Scientist: How does an antibody grip a surface that mixes exposed hydrophobic side chains, basic residues and a glycine-rich tail offering little but backbone? The target is a sulfur carrier protein from Simiduia, and the binder is an antibody Fv, numbered sequentially along each chain.

Target: MLSLQINNQPVQAPAQSPLAEVLAQWPALPSQYAVAVNGQFVPRHQYSNFHLHDGDQIDVVVPVSGG

Starting antibody: VH: QVQLKQSGPGLVQPSQSLSITCTVSGFSHTNYLIHWVRQSPGKGLEWLGVISDNGITGYNTPFTSRLSINKDNSKSQVFFKMNSLQSNDTAIYYCARQDLLSEDARIYWGQGTLVTVSA VL: DILLTQSPVILSVSPGERVSFSCRASQSVDYLLHWYQQRTNGSPRLLIKYASTLMDGIPSRFSGSGSGTDFTLSINSVESEDIADYYCQQLDGGFSTFGAGTKLELK

Co-folded model of the target and the binder:
């Protein structure tokens, strides 16, 4: 099991989980968003091949409400 | 109003480093991205990299070994540094602010910095 | 990485004609594609966001269509002020690429 953080909230995931599988738990992503691991953005087309490690800090950058 | 002002030297020798500072004025309370884009006569627009307001970065693959983007939020400045310039790096370099976190998608462009790398 | 191919390289038209610009992506970008106009000595100007949404202040003669890999920018009646270079841009989670551009010129 991996101990991760997504937007400073703890999340557990199976070992060697790709970023795409962890993001599948995230509700209703908007039309544009970006995801970073340990302070570096990951290209969206690479999410399924980006493997996470224990302790990874994930930042999901989505539109904050303008309304 | 959001405005971006660029500063930095325009003439660079081969193998030297390029440094450009982008100063962002206006309100800084919204989340945004600062992109760096260059334009050369033969290649058109080429995206180089990005930094978020909280310091998250991303770089176009060919530039990952020689490009760094940093910022100082207390001065509302973003710093672009590219090493090992060659003649084919001659271009106009832009910083551009995108309010990625709003549906407006409006982009505010700096005035551009013409960088010439002597042959 | 994602490659955008724009065609043709140059479009030569008379005022009042309809024109179309093509942009093809090497893999699906869904609808995450923007169109820009750049006049001589000007900064790039966003015309169309997300394949088909016209930006505020852009004349209604401009339109965009497509999704996935094939995208089209159209001007239904070209005016002299539309003479410019046109670029497509794809979005990739904070990353981006541009096409090489299509030049629109008057005959």
């Amino acid at each position: 099991m991996l101990s991760l953080q997504i937007n400073n909230q703890p999340v557990q995931a199976p070992a060697q989980s790709p970023l795409a599988e962890v993001l599948a738990q995230w509700p209703a992503l908007p039309s544009q968003y970006a995801v970073a691991v340990n302070g570096q953005f990951v290209p969206r087309h690479q999410y399924s091949n980006f493997h996470l490690h224990d302790g990874d800090q994930i930042d999901v950058v989505v539109p904050v409400s303008g309304g | 109003q959001v405005q971006l002002k660029q500063s930095g030297p325009g003439l660079v020798q081969p193998s030297q480093s390029l440094s450009i500072t982008c100063t962002v004025s206006g309100f800084s309370h919204t989340n945004y991205l600062i992109h760096w884009v260059r334009q050369s006569p033969g290649k058109g627009l080429e995206w180089l990299g990005v930094i978020s307001d909280n310091g998250i970065t991303g770089y176009n693959t060919p530039f990952t070994s020689r490009l760094s983007i940093n910022k100082d939020n207390s001065k509302s400045q973003v710093f672009f540094k590219m090493n090992s310039l060659q003649s084919n790096d001659t271009a106009i370099y832009y910083c551009a602010r995108q309010d990625l976190l709003s549906e407006d998608a409006r982009i505010y462009w700096g005035q551009g910095t013409l960088v010439t790398v002597s042959a | 990485d994602i490659l955008l191919t724009q065609s043709p390289v140059i479009l030569s038209v008379s005022p009042g004609e309809r024109v179309s610009f093509s942009c093809r992506a090497s893999q699906s970008v869904d609808y995450l594609l923007h169109w820009y106009q750049q006049r001589t000595n000007g900064s790039p100007r966003l015309l169309i966001k997300y394949a088909s949404t016209l930006m505020d202040g852009i004349p209604s003669r401009f339109s965009g269509s497509g999704s996935g890999t094939d995208f089209t920018l159209s001007i239904n009646s070209v005016e002299s002020e539309d003479i410019a270079d046109y670029y497509c841009q794809q979005l990739d989670g904070g990353f981006s690429t541009f096409g090489a551009g299509t030049k629109l010129e008057l005959k």

Colleague: Hydrophobic groups generally need covering, and buried polar groups need partners. None of these antibodies has been made or assayed, so every structure and binding effect here is computed.

Scientist: What happens with glutamate in place of heavy-chain Asp99, which has no lasting target contact?

Colleague: That mutant is predicted to bind better and becomes the parent sequence. Glu99 makes no lasting contact either, but heavy-chain Ser102 gains a backbone hydrogen bond with target Val64, while heavy-chain Glu103 meets target Ser65 and bonds to the Gly66 backbone. The longer side chain may reposition its loop along the tail.

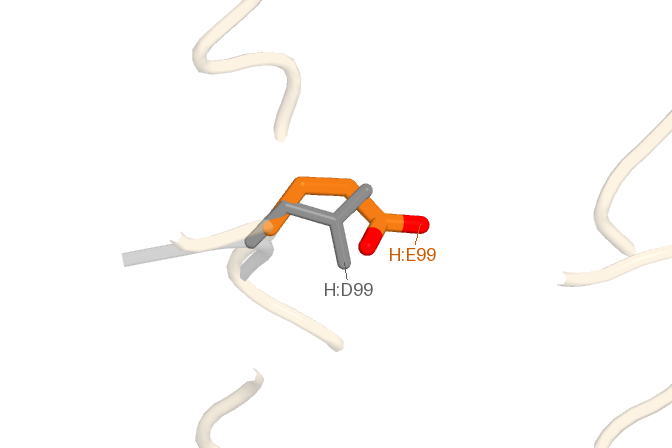
Glutamate in place of heavy-chain Asp99, with no target residue near enough to draw; close-ups show old side chains in gray, new ones in orange and target residues in blue. The close-ups each come from a single predicted structure, whose polar contacts are dashed; a bond that most other predictions lack is treated as absent in the text.

Scientist: What about aspartate in place of heavy-chain Thr57, leucine in place of light-chain Tyr31 and methionine in place of light-chain Phe95? Thr57 hydrogen-bonds to target Gly39, Gln40 and Phe41, Tyr31 bonds to Ser31, and Phe95 rests against Phe41, Val42 and Pro43.

Colleague: The modelled interaction gets much weaker, and no reliable arrangement of the complex emerges. Several contacts are disturbed at once, so no single replacement can be blamed.

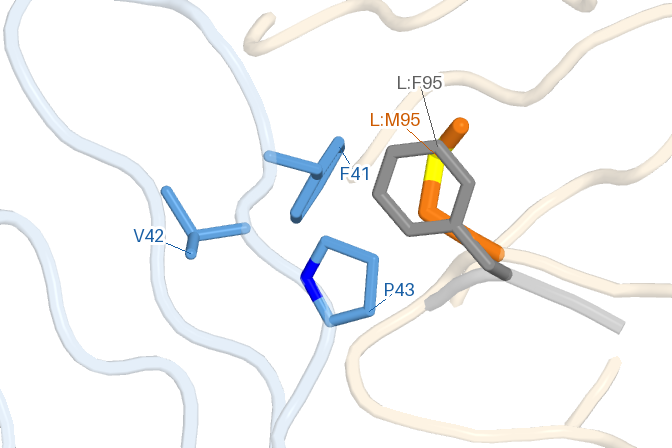
Methionine in place of light-chain Phe95, with target Phe41, Val42 and Pro43.

Scientist: Light-chain Asp92 lies against target Pro43, Arg44 and His45, hydrogen-bonding to the backbone of the latter two and to the histidine itself. What does tyrosine do there?

Colleague: It is predicted to weaken binding greatly, leaving the antibody's placement uncertain. A bulky neutral ring probably cannot reproduce a compact carboxylate's hydrogen bonds.

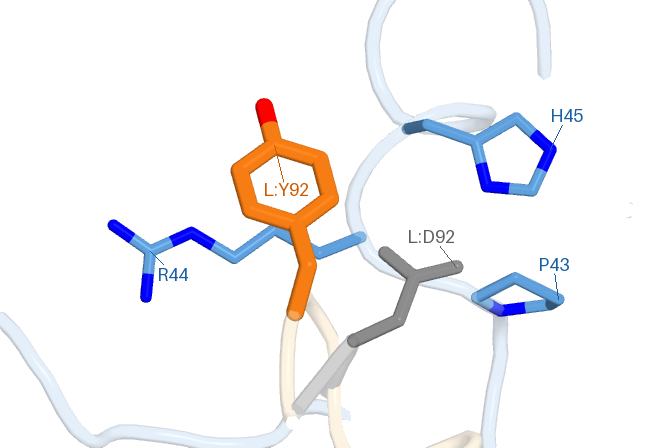
Tyrosine in place of light-chain Asp92, overlaid on the earlier pose with target Pro43, Arg44 and His45.

Scientist: And arginine in place of heavy-chain Leu100, whose backbone bonds to target Val64?

Colleague: This mutant is predicted to bind worse. Arginine keeps that bond and reaches target Val61, but heavy-chain Ser102 and Glu103 lose their bonds to the tail, and light-chain Tyr31 loses its bond to Ser31. A long, charged side chain may unsettle the loop on this hydrophobic stretch.

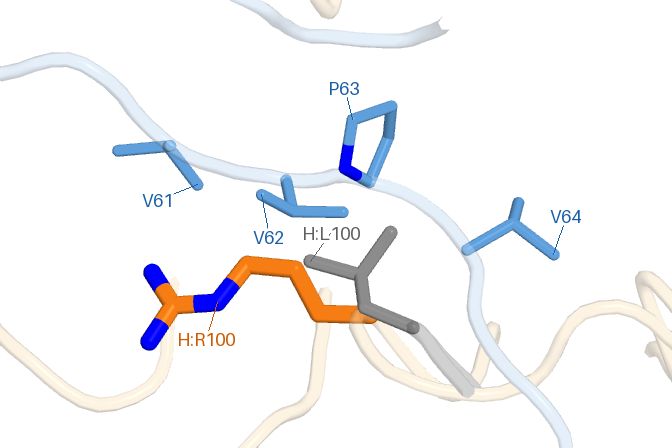
Arginine in place of heavy-chain Leu100, with target Val61 through Val64.

Scientist: Light-chain Leu91 has no persistent target contact. What about aspartate in its place?

Colleague: The antibody is predicted to bind far more tightly, and this becomes the parent sequence. Asp91 also lacks a persistent contact, and light-chain Leu32 loses touch with target Ser31, so the contacts don't explain the gain.

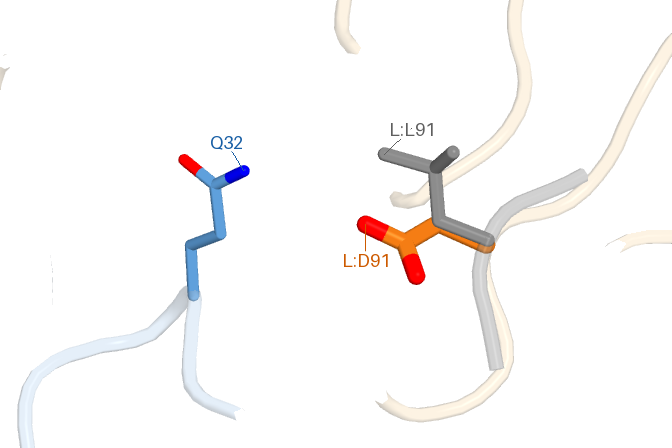
Aspartate in place of light-chain Leu91, with target Gln32.

Scientist: Suppose we put phenylalanine in place of heavy-chain Ser52, which sits against target Phe41.

Colleague: Predicted binding is much weaker, with no dependable model of the complex. Heavy-chain Leu33 and Val50 also surround Phe41, so there may be no room for another ring.

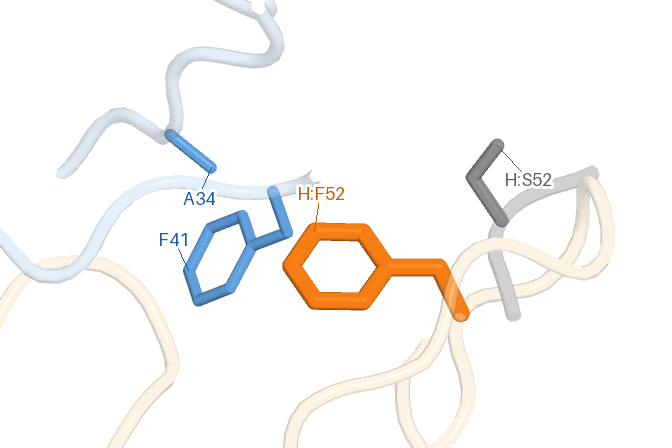
Phenylalanine in place of heavy-chain Ser52, with target Ala34 and Phe41.

Scientist: Heavy-chain Ile56 covers target Ala36, Gln40, Phe41 and Asp59. How does alanine fare there?

Colleague: Predicted binding stays about the same, and the parent sequence keeps isoleucine. Alanine touches only target Gly39 and Phe41. New contacts may compensate: heavy-chain Asn31 bonds to the target's Val62 backbone, heavy-chain Leu100 meets Pro63, and light-chain Asp91 bonds to Gln32.

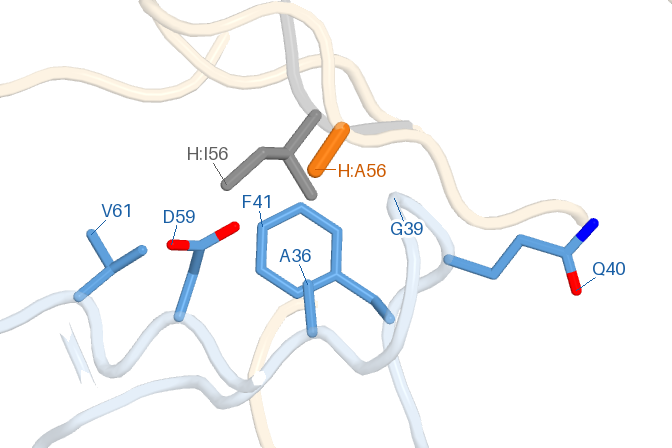
Alanine in place of heavy-chain Ile56, with target Ala36, Gly39, Gln40, Phe41, Asp59 and Val61.

Scientist: What about histidine in place of heavy-chain Gly58, which just grazes target Phe41?

Colleague: The modelled interaction gets far weaker. Histidine contacts Phe41, but heavy-chain Leu33, Val50 and Ser52 all lose it. The added ring seems to push Phe41 out of its pocket, which new contacts around target Val62 and Pro63 do not offset.

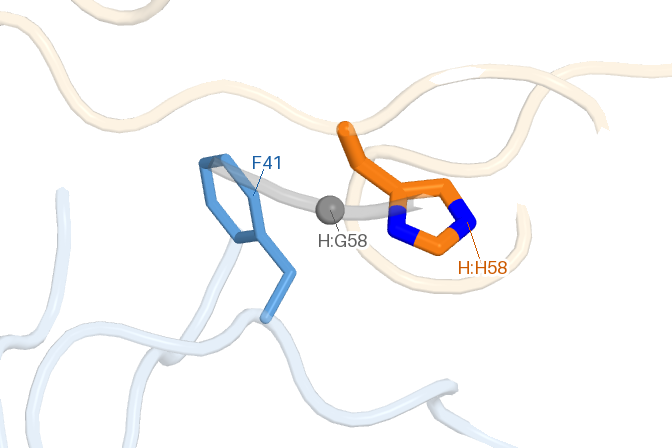
Histidine in place of heavy-chain Gly58, with target Phe41.

Scientist: And asparagine in place of light-chain Asp92, the residue bonded to target Arg44 and His45?

Colleague: It is predicted to bind much worse, and its position on the target is unresolved. Asparagine has nearly the same shape, which suggests that the negative charge matters, both for accepting hydrogen bonds and for complementing this basic patch.

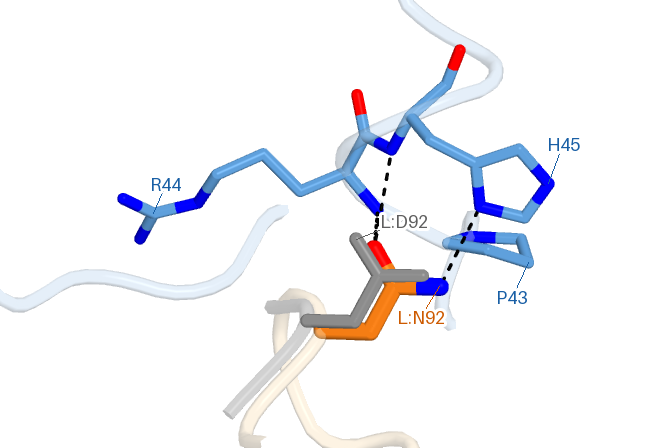
Asparagine in place of light-chain Asp92, with target Pro43, Arg44 and His45.

Scientist: Consider serine in place of heavy-chain Leu101, valine in place of heavy-chain Ser102 and proline in place of light-chain Gly94. Leu101 brushes target Pro63, Val64 and Gly66, Ser102 has its backbone bond to Val64, and Gly94 skims Ala34.

Colleague: Together they are predicted to strengthen binding, and all enter the parent sequence. Ser101 stays peripheral, Val102 keeps the bond while resting against target Pro63, Val64 and Ser65, and Pro94 meets Phe41. Light-chain Leu32 gains contact with Arg44, though light-chain Tyr50 loses its bond to Gln32. Extra hydrophobic contact plausibly helps, but the credit belongs to the combination.

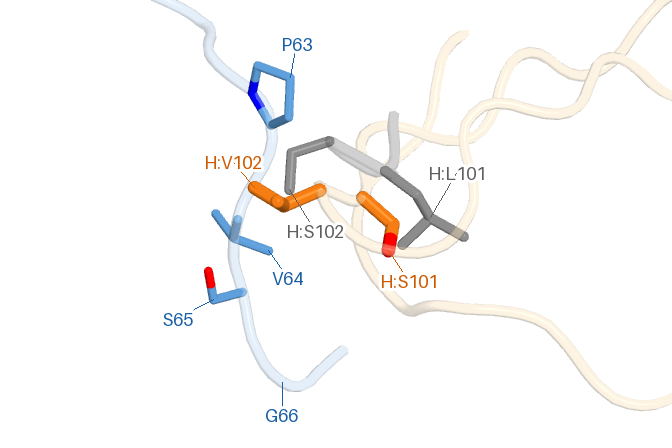
Valine in place of heavy-chain Ser102 and serine in place of heavy-chain Leu101, with target Pro63 through Gly66.

Scientist: What if tryptophan replaces heavy-chain Leu100, serine replaces heavy-chain Val102 and glycine replaces light-chain Pro94? Leu100 bonds to target Val64, Val102 lies along the tail, and Pro94 touches Phe41.

Colleague: That combination is predicted to bind more weakly. Tryptophan spreads over target Gln32 to Ala34 and Val61 to Pro63, but positions 102 and 94 lose their packing, and light-chain Leu32 leaves Arg44. This mutant alone cannot separate those effects.

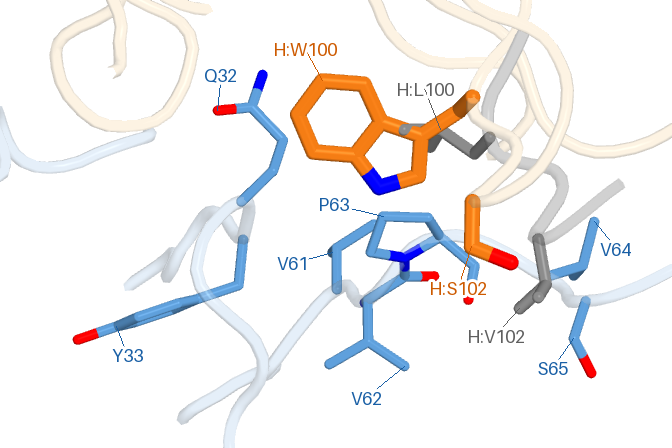
Tryptophan in place of heavy-chain Leu100 and serine in place of heavy-chain Val102, with target Gln32, Tyr33 and Val61 through Ser65.

Scientist: Then what about only tryptophan in place of heavy-chain Leu100, with its backbone bond to target Val64?

Colleague: Again the modelled interaction gets weaker. Tryptophan keeps the bond and makes the same broad contacts, but heavy-chain Val102 no longer nestles against Val64. As with arginine, a larger side chain seems to disturb its neighbours' fit to the tail.

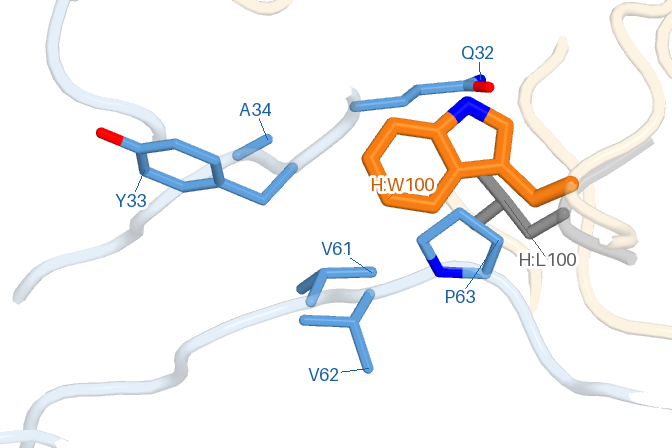
Tryptophan in place of heavy-chain Leu100, with target Gln32 through Ala34 and Val61 through Pro63.

Scientist: How about threonine in place of light-chain Asp92, against target Pro43, Arg44 and His45?

Colleague: Threonine is predicted to weaken binding sharply. It touches only Arg44 and makes none of aspartate's hydrogen bonds. Light-chain Leu32 also loses Arg44, although light-chain Tyr50 regains its bond to Gln32 and light-chain Pro94 reaches Ala34. Like tyrosine and asparagine, threonine lacks the carboxylate that this spot appears to need.

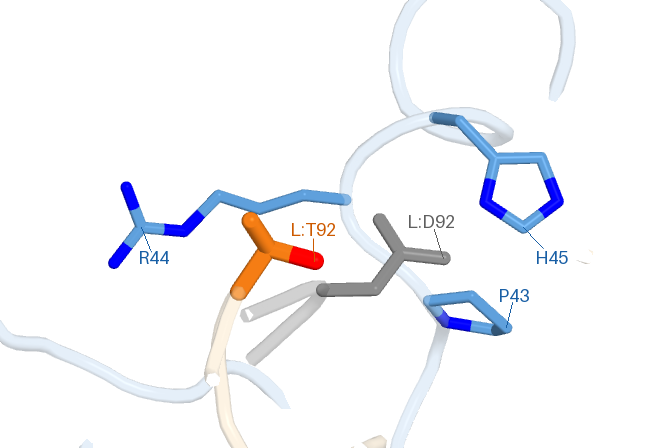
Threonine in place of light-chain Asp92, with target Pro43, Arg44 and His45.

Scientist: And leucine in place of heavy-chain Ser101, which only brushes target Pro63 and Val64?

Colleague: Predicted binding hardly changes, so serine stays. Leucine makes similarly faint contacts, extending to Gly66. The earlier joint gain therefore probably owes little to Ser101.

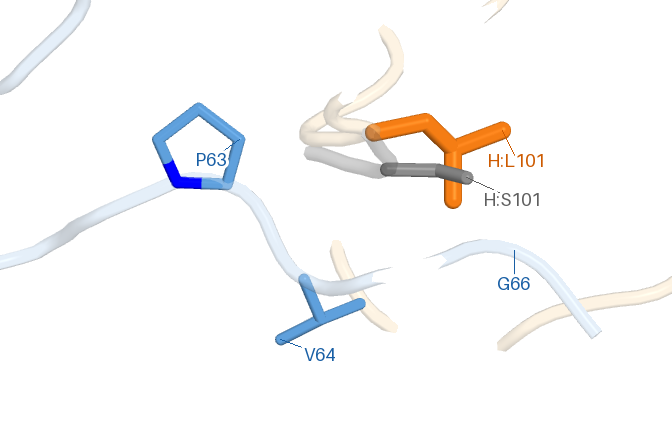
Leucine in place of heavy-chain Ser101, with target Pro63, Val64 and Gly66.

Scientist: Light-chain Tyr50 rests on target Ser31 and Gln32. What about phenylalanine in its place?

Colleague: The modelled interaction is about as strong, and tyrosine is retained. Phenylalanine touches the same residues, suggesting that the hydroxyl adds little in this parent sequence.

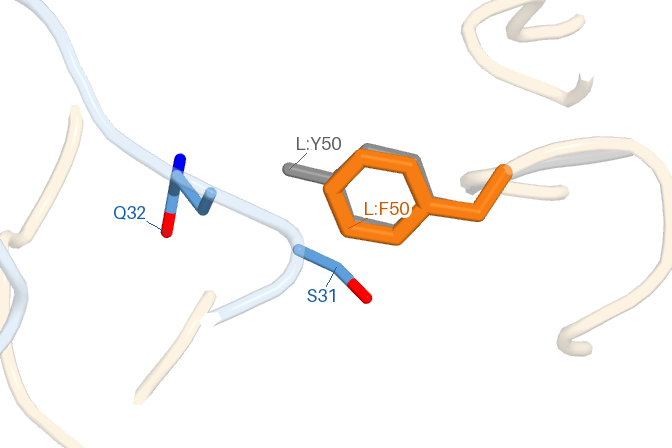
Phenylalanine in place of light-chain Tyr50, with target Ser31 and Gln32.

Scientist: What does tyrosine do in place of light-chain Pro94, which contacts target Phe41?

Colleague: It is predicted to bind about equally well, so proline remains. Tyrosine keeps Phe41 and adds target Gln32, Ala34 and Val61, while light-chain Tyr50 bonds to Gln32. There seems to be room for a ring, but the extra contacts bring no clear benefit.

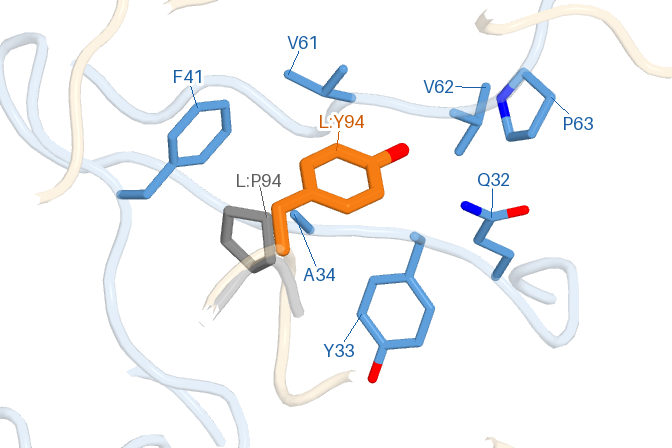
Tyrosine in place of light-chain Pro94, with target Gln32 through Ala34, Phe41 and Val61 through Pro63.

Scientist: In the heavy-chain loop along the target's tail, what about tryptophan in place of Leu100, leucine in place of Ser101 and serine in place of Val102? Leu100 and Val102 bond to target Val64, Val102 also covers Pro63 to Ser65, and Ser101 makes only glancing contact.

Colleague: This mutant is predicted to bind worse. The backbone bonds survive, tryptophan again spreads widely, and heavy-chain Asn31 gains a bond to the target's Val62 backbone. But Leu101 stays peripheral and Ser102 lacks valine's packing. The result fits the cost of tryptophan alone, without establishing serine's share.

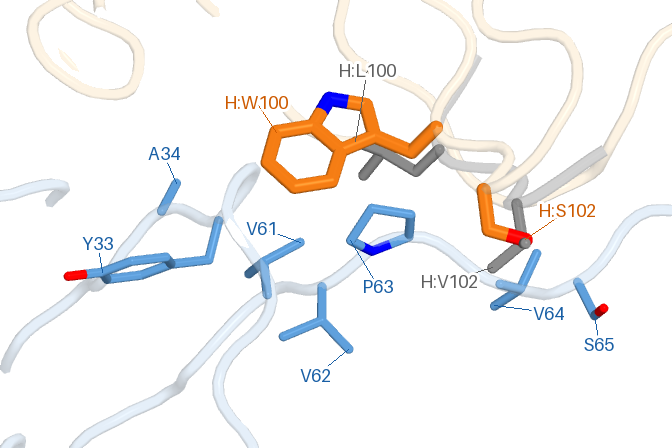
Tryptophan in place of heavy-chain Leu100 and serine in place of heavy-chain Val102, with target Tyr33, Ala34 and Val61 through Ser65.

Scientist: Which design comes out best overall?

Colleague: The one carrying heavy-chain Glu99, Ser101 and Val102 with light-chain Asp91 and Pro94. It is predicted to bind far better than the starting antibody, and its interface is modelled with confidence.

Its sequence is: VH: QVQLKQSGPGLVQPSQSLSITCTVSGFSHTNYLIHWVRQSPGKGLEWLGVISDNGITGYNTPFTSRLSINKDNSKSQVFFKMNSLQSNDTAIYYCARQELSVEDARIYWGQGTLVTVSA VL: DILLTQSPVILSVSPGERVSFSCRASQSVDYLLHWYQQRTNGSPRLLIKYASTLMDGIPSRFSGSGSGTDFTLSINSVESEDIADYYCQQDDGPFSTFGAGTKLELK

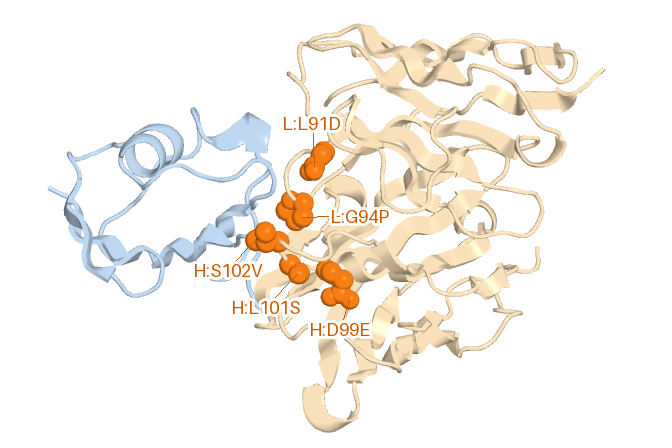
The final complex, with the target in pale blue, the antibody in pale orange and side chains that differ from the start as orange spheres.

Scientist: So what does this target want from a binder?

Colleague: The predictions favor a snug pocket for target Phe41, lined by heavy-chain Leu33, Val50 and Ser52 and light-chain Pro94 and Phe95, with heavy-chain Thr57 bonding to the adjoining backbone. They favor aspartate at light-chain 92, against target Arg44 and His45. Along the tail, they favor backbone bonds to Val64 from heavy-chain 100 and 102, with moderately sized hydrophobic side chains there, and heavy-chain Glu103 bonding to Gly66. Heavy-chain Glu99 and light-chain Asp91 help without lasting contact, while heavy-chain 56 and 101 and light-chain 50 and 94 tolerate the alternatives tried.

Avoid rings at heavy-chain 52 and 58, larger residues at heavy-chain 100, and neutral replacements at light-chain 92. Extra contact does not improve predicted binding here when it costs the existing fit around Phe41 or the tail.